# Nanobody designs against a TFIIB-type zinc ribbon-containing protein

The target is a TFIIB-type zinc ribbon-containing protein from a Methanosarcinales archaeon.

Target sequence: MSDKYDDGYIKVCPICGRSNLFYEMGAYIGMIYHCKNCNYIGPLIVEANKEMIKELKKQYDESIELQESIESETA

Starting nanobody, numbered sequentially along the chain: QVQLQESGGGLVQAGGSLRLSCAVSGSVVRINEMGWYRQAPGKQREFVASIFSYGLIGYRDSVKGRFTISRDNAKNTVYLQMNSLKPEDTAVYYCNAQPLLRGSGGKADNYWGQGTQVTVSS

Folding the sequences together gives this model.
Amino acid sequence: MSDKYDDGYIKVCPICGRSNLFYEMGAYIGMIYHCKNCNYIGPLIVEANKEMIKELKKQYDESIELQESIESETA
Amino acid sequence: QVQLQESGGGLVQAGGSLRLSCAVSGSVVRINEMGWYRQAPGKQREFVASIFSYGLIGYRDSVKGRFTISRDNAKNTVYLQMNSLKPEDTAVYYCNAQPLLRGSGGKADNYWGQGTQVTVSS
């Protein structure tokens, strides 16, 4: 069994896959992660390689497109 | 306007079980993460468990193996099965939902329920 190498895991936002994470004091929960890209605020992050990041970004983009479609139909 | 409606709290003996539910309602909001937090009198609100729409789950260490979070995406409902309850689990349990967050120019807040009391007697 052989693998491609999978080094290069980094900490990313579990919602949008971006690494713009800020570890800060929350108003009521103590230390918590804040994603500067999508404004996720929460205690969890994902350690992700390139492929996982791509999938998170794709999932986020699809969710945004779906939400915008719903909003335009209800306008 | 997203609304969270919690249920399932109550009084239970140590070693017992409870199942909390939180139903989310709202006309156009997609929810990417749902979770449970708890707060005992005089303490900070603390993370218990959360689940992401794509299936990632996280737990506070002190509840791993005793609590199980799950969700029903069709009903926008999250559940917390709490087994082997201990007096230190006594707290108000809050449901939390994080909606789809729009990137540019948008700002979104997490939604919180009003809380449901869980009391575990020894």

All structures and effects on binding described here are computed by a model, and none has been measured.

## CDR1, CDR2 and the stem of CDR3

The first design makes the change N32L in CDR1, and predicted affinity increases. The binder's Asn32 rests against the target's Ile15, and leucine keeps that contact while also reaching the target's Tyr60. A nonpolar side chain probably suits these two hydrophobic neighbours better than an amide does. This design becomes the template, the best sequence so far and the one on which further changes are made.

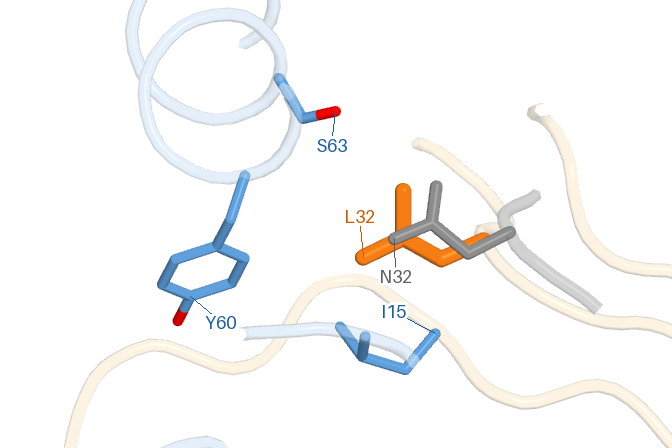
N32L is shown beside the target's Ile15, Tyr60 and Ser63, with the old side chain in gray, the new one in orange and target residues in blue. Dashes in these pictures mark polar contacts in a single prediction; a bond that most other predictions lack is treated as absent in the text.

Next come Q98F and S104Q, both in CDR3, and the design ranks far better. The binder's Gln98 gives up a hydrogen bond to the backbone of the target's Ile41, while the phenylalanine ring lies against Ile15, Cys38, Asn39 and Tyr40. Gln104 forms a backbone hydrogen bond with the target's Glu71, where serine had no lasting contact. Covering the hydrophobic patch around Ile15 and Tyr40 is a plausible source of the gain, though the two changes are not separated. Both enter the template.

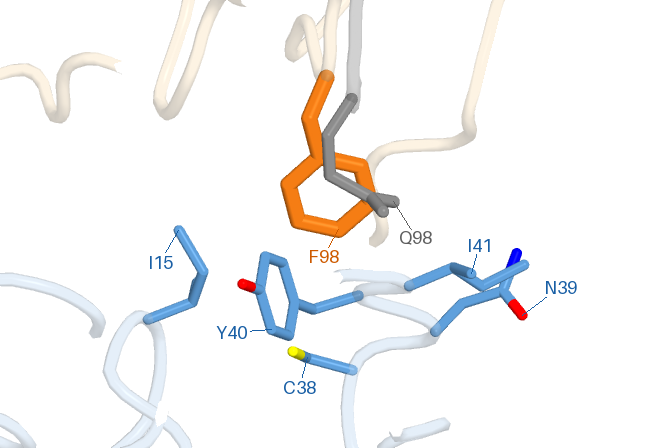
Q98F is shown with the target's Ile15, Cys38, Asn39, Tyr40 and Ile41.

With Y54L in CDR2, the modelled interaction gets weaker. The binder's Tyr54 hydrogen-bonds to the backbone of the target's Pro14 and touches Pro14, Leu56 and Gln59. Leucine is shorter, has no hydroxyl and keeps only the Gln59 contact. Those losses may matter on this template, which retains its tyrosine.

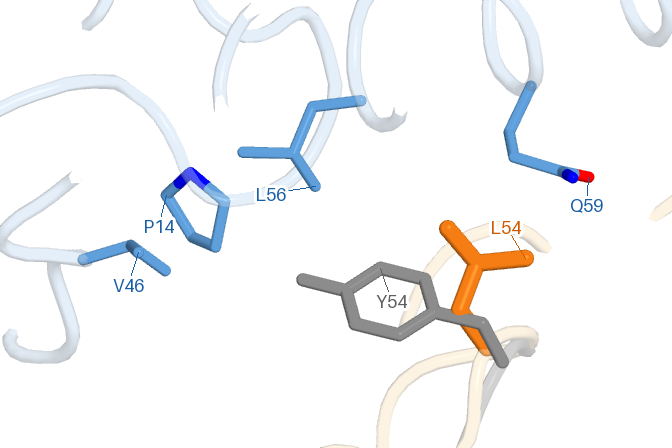
Y54L is shown with the target's Pro14, Val46, Leu56 and Gln59.

The following design combines the reversions F98Q and Q104S with A108L, and it is superior by the score. The binder's Gln98 regains its bond to the target's Ile41 backbone, and Ser104 again makes no stable contact. Where Ala108 only grazed the target's Cys38 and Asn39, leucine settles against Ile15 and Tyr40 and forms a main-chain hydrogen bond with Cys38.

This sequence differs from the N32L design by A108L alone, so the gain over that earlier template belongs to Leu108. It covers part of the patch that Phe98 covered, apparently while leaving Gln98 free to bond. This is the new template.

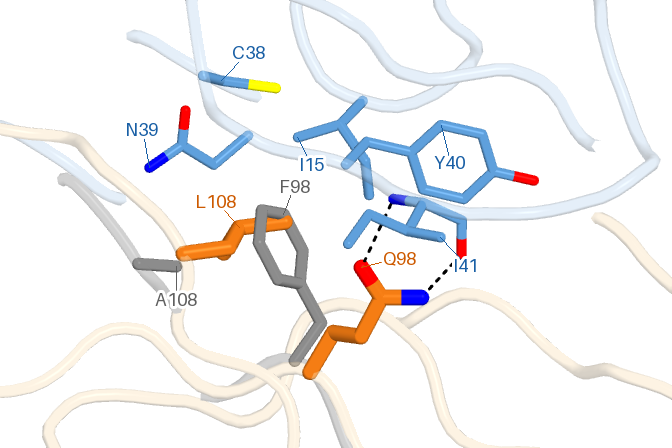
F98Q and A108L are shown with the target's Ile15, Cys38, Asn39, Tyr40 and Ile41.

## CDR3 between the Cys38 loop and the helix

K107V is predicted to be very harmful. The binder's Lys107 hydrogen-bonds to the backbone of the target's Asn37 and leans on Cys38, whereas valine holds no contact at all. A short, branched side chain presumably lacks both the reach and the polar tip for this loop. In CDR1, Val29 also loses the target's Gln67 and Ile70, so the disturbance extends beyond the changed site. Lys107 stays.

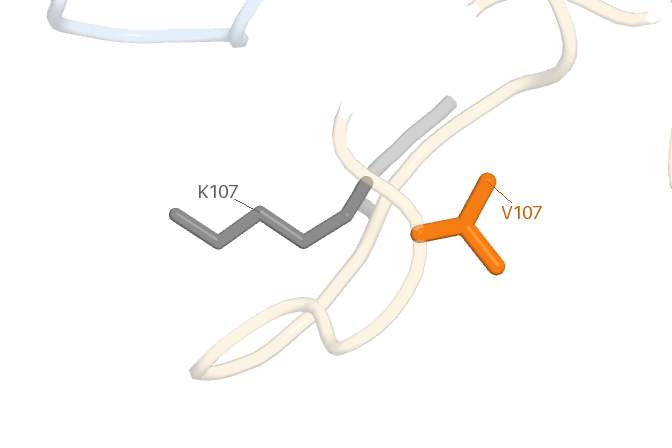
K107V is shown with the old binder laid onto the new pose and no target residue near enough to draw.

The change L100N makes predicted affinity decrease sharply. The binder's Leu100 lies along the target's helix at Ser63 and Gln67, and asparagine only brushes Gln67. The two side chains are similar in size, which suggests that nonpolar character counts here, even though the helix partners are polar residues. The template keeps its leucine.

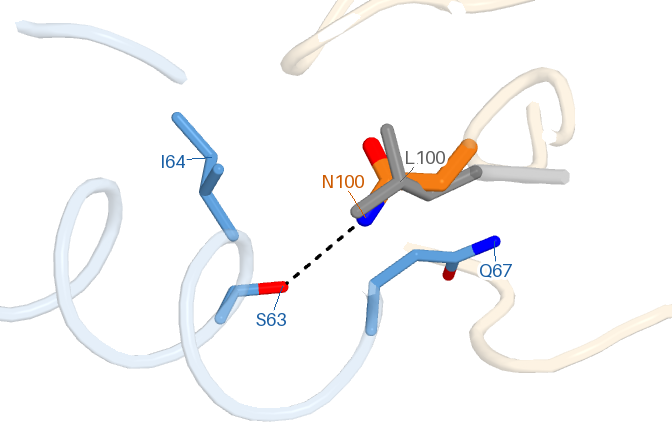
L100N is shown with the target's Ser63, Ile64 and Gln67.

A design carrying L108F ranks far worse. The binder's leucine touches the target's Ile15 and Tyr40 and supports the main-chain bond to Cys38, but phenylalanine keeps none of this. Hydrophobicity alone is evidently not enough, and the larger, rigid ring may not fit the space from this position.

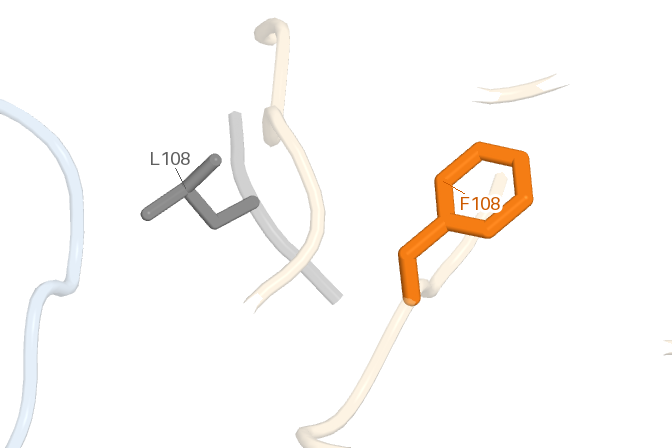
L108F is shown with the old binder superposed on the new pose, where no target residue is close enough to appear.

Three CDR3 changes, L100V, G106L and N110V, together leave the modelled interaction much weaker. The binder's Val100 trades the target's Ser63 for Ile64 and keeps Gln67. Leu106 preserves glycine's backbone bond to the target's Tyr60 and adds Ile64 and Glu68, while Val110 sits more firmly on Ile41 than asparagine did. The binder's Arg102 loses its hydrogen bond to the target's Thr74, but the contacts otherwise look richer and do not explain so large a drop. None of the three is kept.

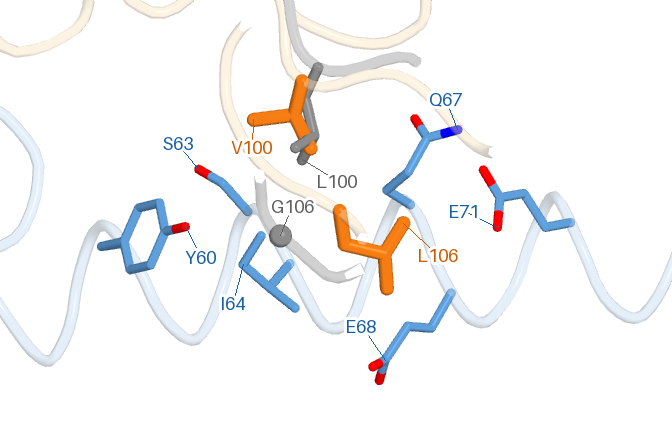
G106L and L100V are shown with the target's Tyr60, Ser63, Ile64, Gln67, Glu68 and Glu71.

With L108D, the design is far inferior by the score. The binder's aspartate loses leucine's contacts with the target's Ile15, Cys38 and Tyr40 and only skims Ala27 and Ile41, as the whole nanobody shifts. Burying a charge against a hydrophobic patch is costly, which could account for the move. Leu108 remains in the template.

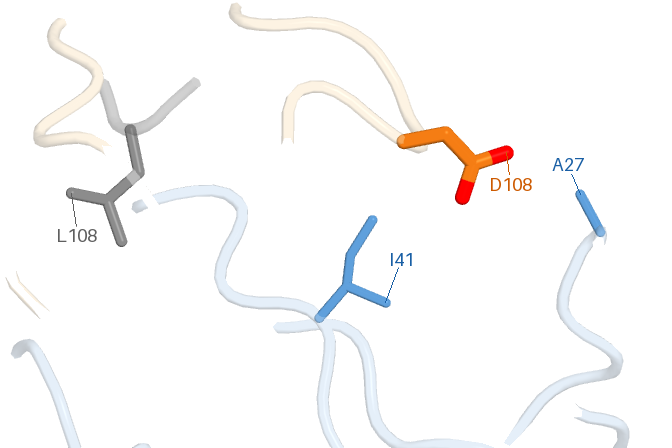
L108D is shown with the old binder laid onto the new pose, near the target's Ala27 and Ile41.

Pairing R102S with K107N brings a large decrease in predicted affinity. The binder's Arg102 lies against the target's Glu71 and hydrogen-bonds to Thr74, while Lys107 holds Asn37 and Cys38. Neither shorter replacement keeps a stable contact. The loss cannot be divided between them, but asparagine, like valine, fails to reproduce lysine's contacts, suggesting that polarity without length is insufficient at 107. Both basic residues stay.

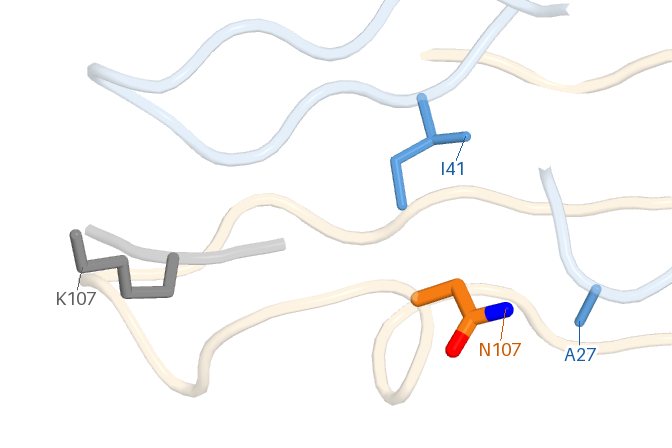
K107N is shown with the old binder superposed on the new pose, along with the target's Ala27 and Ile41.

Q98W with L108I also ranks far worse than the template. The binder's Trp98 spreads over the target's Asn39, Tyr40 and Ile41 but gives up glutamine's hydrogen bond. Ile108 still touches Ile15 and Tyr40, and touches Cys38 without the main-chain bond. The pair thus exchanges two hydrogen bonds for packing, and may crowd a patch that both side chains approach. Neither change is carried forward.

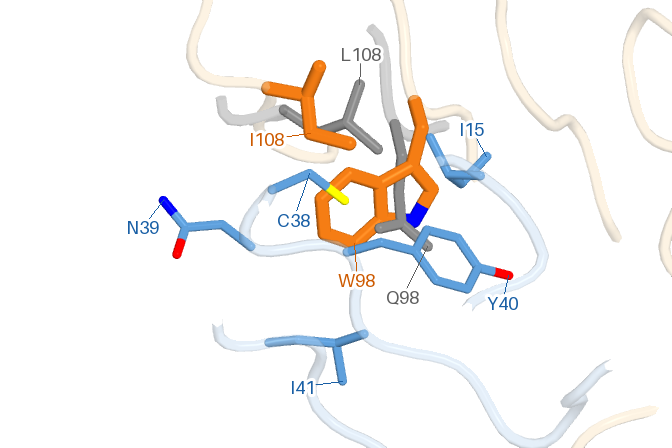
L108I and Q98W are shown with the target's Ile15, Cys38, Asn39, Tyr40 and Ile41.

## CDR1, CDR2 and their CDR3 neighbours

The combination of R30S, Q98N and N110Q is predicted to be harmful. The binder's Arg30 hydrogen-bonds to the target's Ser63 and touches Leu66, and serine offers only a backbone bond to Gln67. Asn98, one carbon shorter than glutamine, hardly reaches the target's Ile41, while the lengthened Gln110 takes over the bond to that backbone. The bond may be less useful from its new position, or the loss may come from the helix contacts. The template is unchanged.

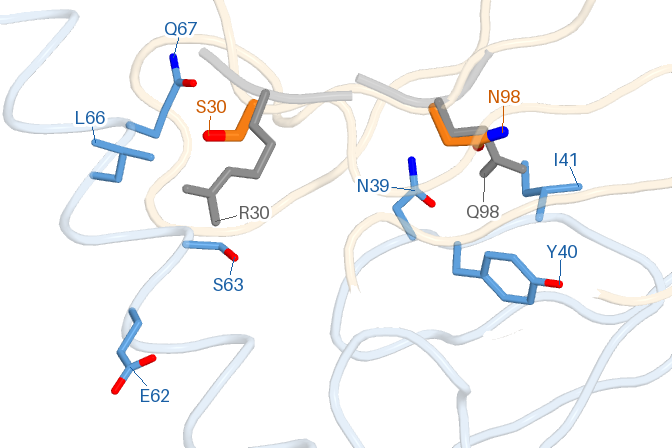
R30S and Q98N are shown with target residues including Tyr40, Ile41, Ser63, Leu66 and Gln67.

Y54G is predicted to be harmless, leaving the ranking about level. The binder loses the tyrosine's hydrogen bond and its packing against the target's Pro14 and Leu56, and glycine is only faintly in touch with Gln59. These contacts seem to contribute little on this template, however substantial they look. With no gain to keep, Tyr54 stays.

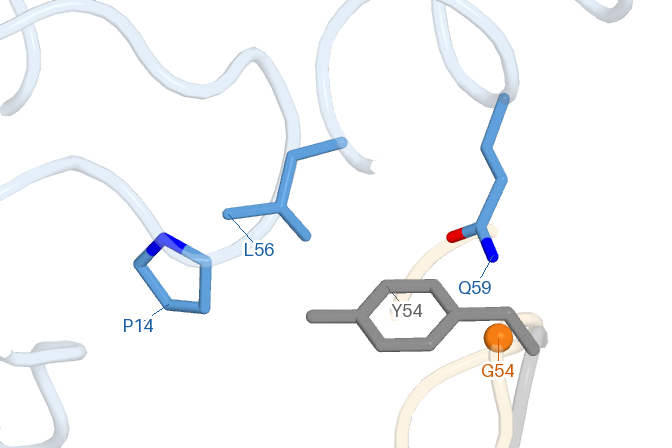
Y54G is shown with the target's Pro14, Leu56 and Gln59.

When L32N, Y54F and L101R are made together, the modelled interaction gets much weaker. The binder's Asn32 keeps the target's Ile15 but loses Ser63, and Phe54 touches only Pro14. Arg101 gains a backbone bond to the target's Tyr60 where leucine had no persistent partner. The nanobody shifts, and its Val29 leaves Gln67 and Ile70. Since position 54 tolerates even glycine, the other two changes are likelier causes, and L32N undoes an earlier gain. The design is set aside.

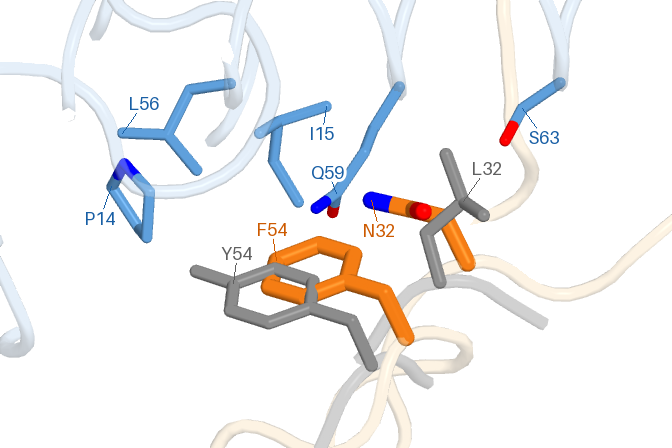
Y54F and L32N are shown with the target's Pro14, Ile15, Leu56, Gln59 and Ser63.

Y54L, now made on the template containing Leu108, leaves predicted affinity essentially unchanged. As before, the binder's leucine keeps the target's Gln59 and loses Pro14 and Leu56. The same local losses accompanied a worse ranking on the Phe98 template, so they cannot alone explain the outcome. The value of Tyr54 appears to depend on the rest of the interface, and the template retains it.

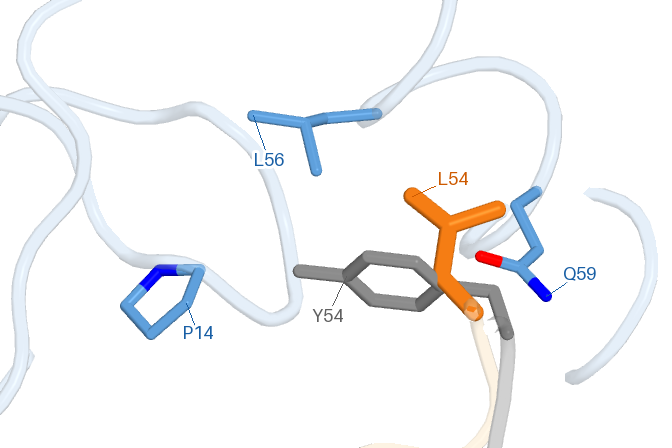
Y54L is shown with the target's Pro14, Leu56 and Gln59.

The CDR1 change E33F ranks about the same as the template. The binder's Glu33 is only at the fringe of the target's Ile15 and Tyr40, and phenylalanine makes a firmer contact with Tyr40. Meanwhile the binder's Leu100 loses the target's Gln67. The effects may cancel, or a patch already covered by Leu108 may have little more to give. Glu33 is kept.

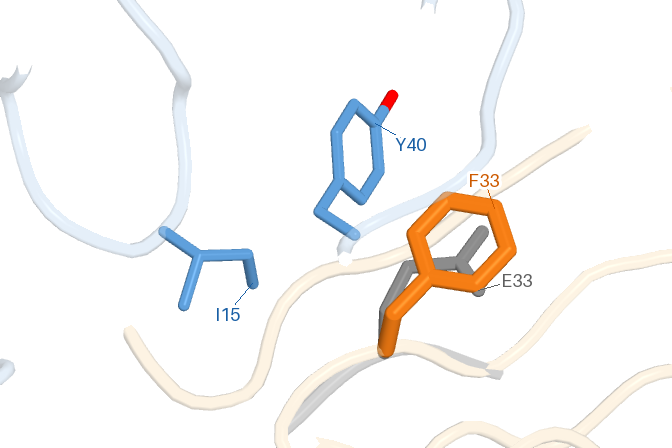
E33F is shown with the target's Ile15 and Tyr40.

## The middle of CDR3

G103F and G106E together are predicted to be strongly harmful. The binder's two glycines make backbone hydrogen bonds, Gly103 to the target's Glu71 and Gly106 to Tyr60. Both bonds disappear, neither new side chain finds a partner, and the nanobody shifts. Glycine may permit a turn that larger residues resist, although Leu106 did preserve the Tyr60 bond. A new glutamate might also be repelled by the helix's Glu68 and Glu71. The glycines remain.

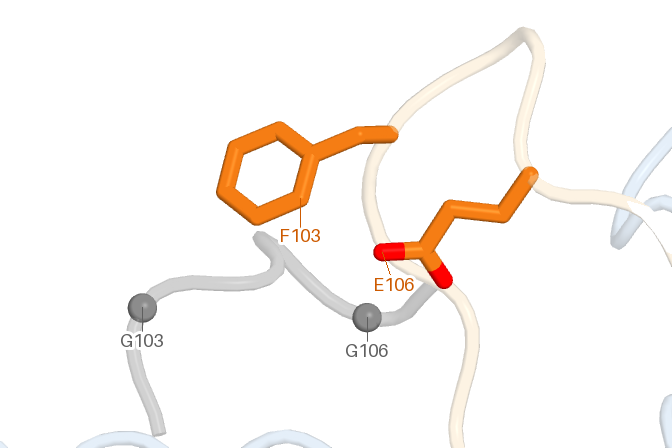
G103F and G106E are shown with the old binder laid onto the new pose and no target residue within drawing range.

A design with S104A and L108I is inferior by the score. The binder's Ala104 lightly touches the target's Gln67 and Glu71, where serine had no regular contact. Ile108 keeps Tyr40 and the main-chain bond to Cys38 and adds Asn39, but loses Ile15. Isoleucine's branching near the backbone may fit less well than leucine's shape. Both Ile108 designs rank worse, although each includes a second change, so this remains an inference. The template stands.

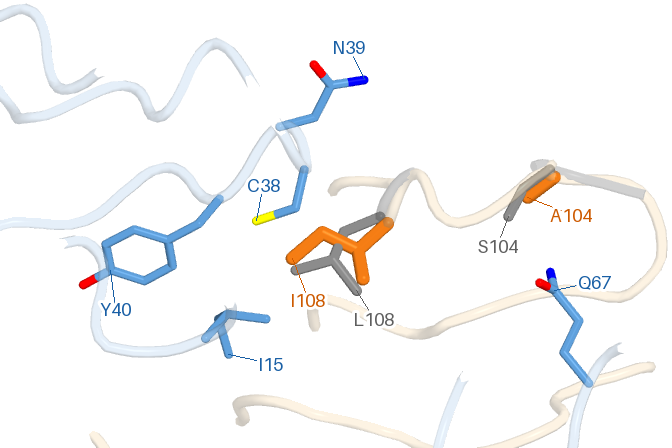
L108I and S104A are shown with the target's Ile15, Cys38, Asn39, Tyr40 and Gln67.

## The whole complex

The best design overall is the fourth, which differs from the start only by N32L and A108L. It ranks far better than the starting nanobody, and its interface is predicted with confidence.

Final sequence: QVQLQESGGGLVQAGGSLRLSCAVSGSVVRILEMGWYRQAPGKQREFVASIFSYGLIGYRDSVKGRFTISRDNAKNTVYLQMNSLKPEDTAVYYCNAQPLLRGSGGKLDNYWGQGTQVTVSS

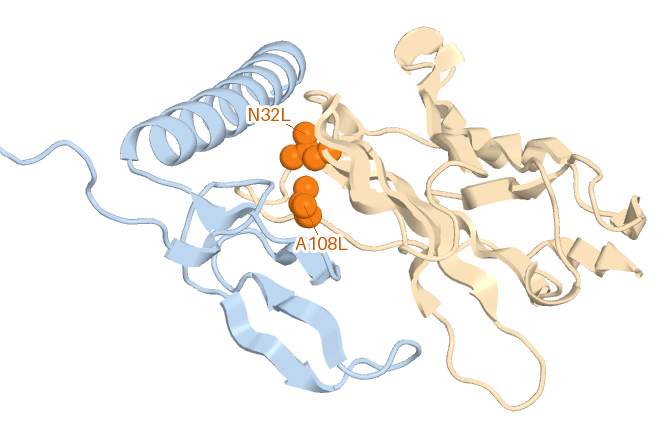
The final complex is shown with the target in pale blue, the binder in pale orange and the side chains that differ from the start as orange spheres.

## What this target wants

The predictions favor well-fitted nonpolar cover for the target's Ile15 and Tyr40. Leucine at binder position 32 meets Ile15, and leucine at 108 meets both while bonding to the Cys38 backbone. At 108 they disfavor aromatic bulk and negative charge, and possibly isoleucine's branching. Beside Leu108, they favor keeping Gln98 for its bond to the target's Ile41 backbone, and Lys107 for its reach to Asn37 and Cys38.

Along the target's helix, the predictions favor leucine over asparagine at binder position 100, facing Ser63 and Gln67. More tentatively, because they were only changed in combinations, Arg30, Arg102, Gly103 and Gly106 are worth preserving. The binder's Val29 loses its hold on the target's Gln67 and Ile70 in several of the poorest designs, making that contact a useful one to watch.

The binder's Tyr37, Arg45, Phe47, Phe52 and Trp112 complete the interface around the target's Pro14, Tyr28, Ile29, Pro43 and Leu44, but their importance is untested. Binder positions 33 and 54 look tolerant on the final template. Elsewhere, the predictions argue against shortening the long basic side chains of CDR3 or adding bulk simply to create contacts, especially at the expense of hydrogen bonds to the target's backbone.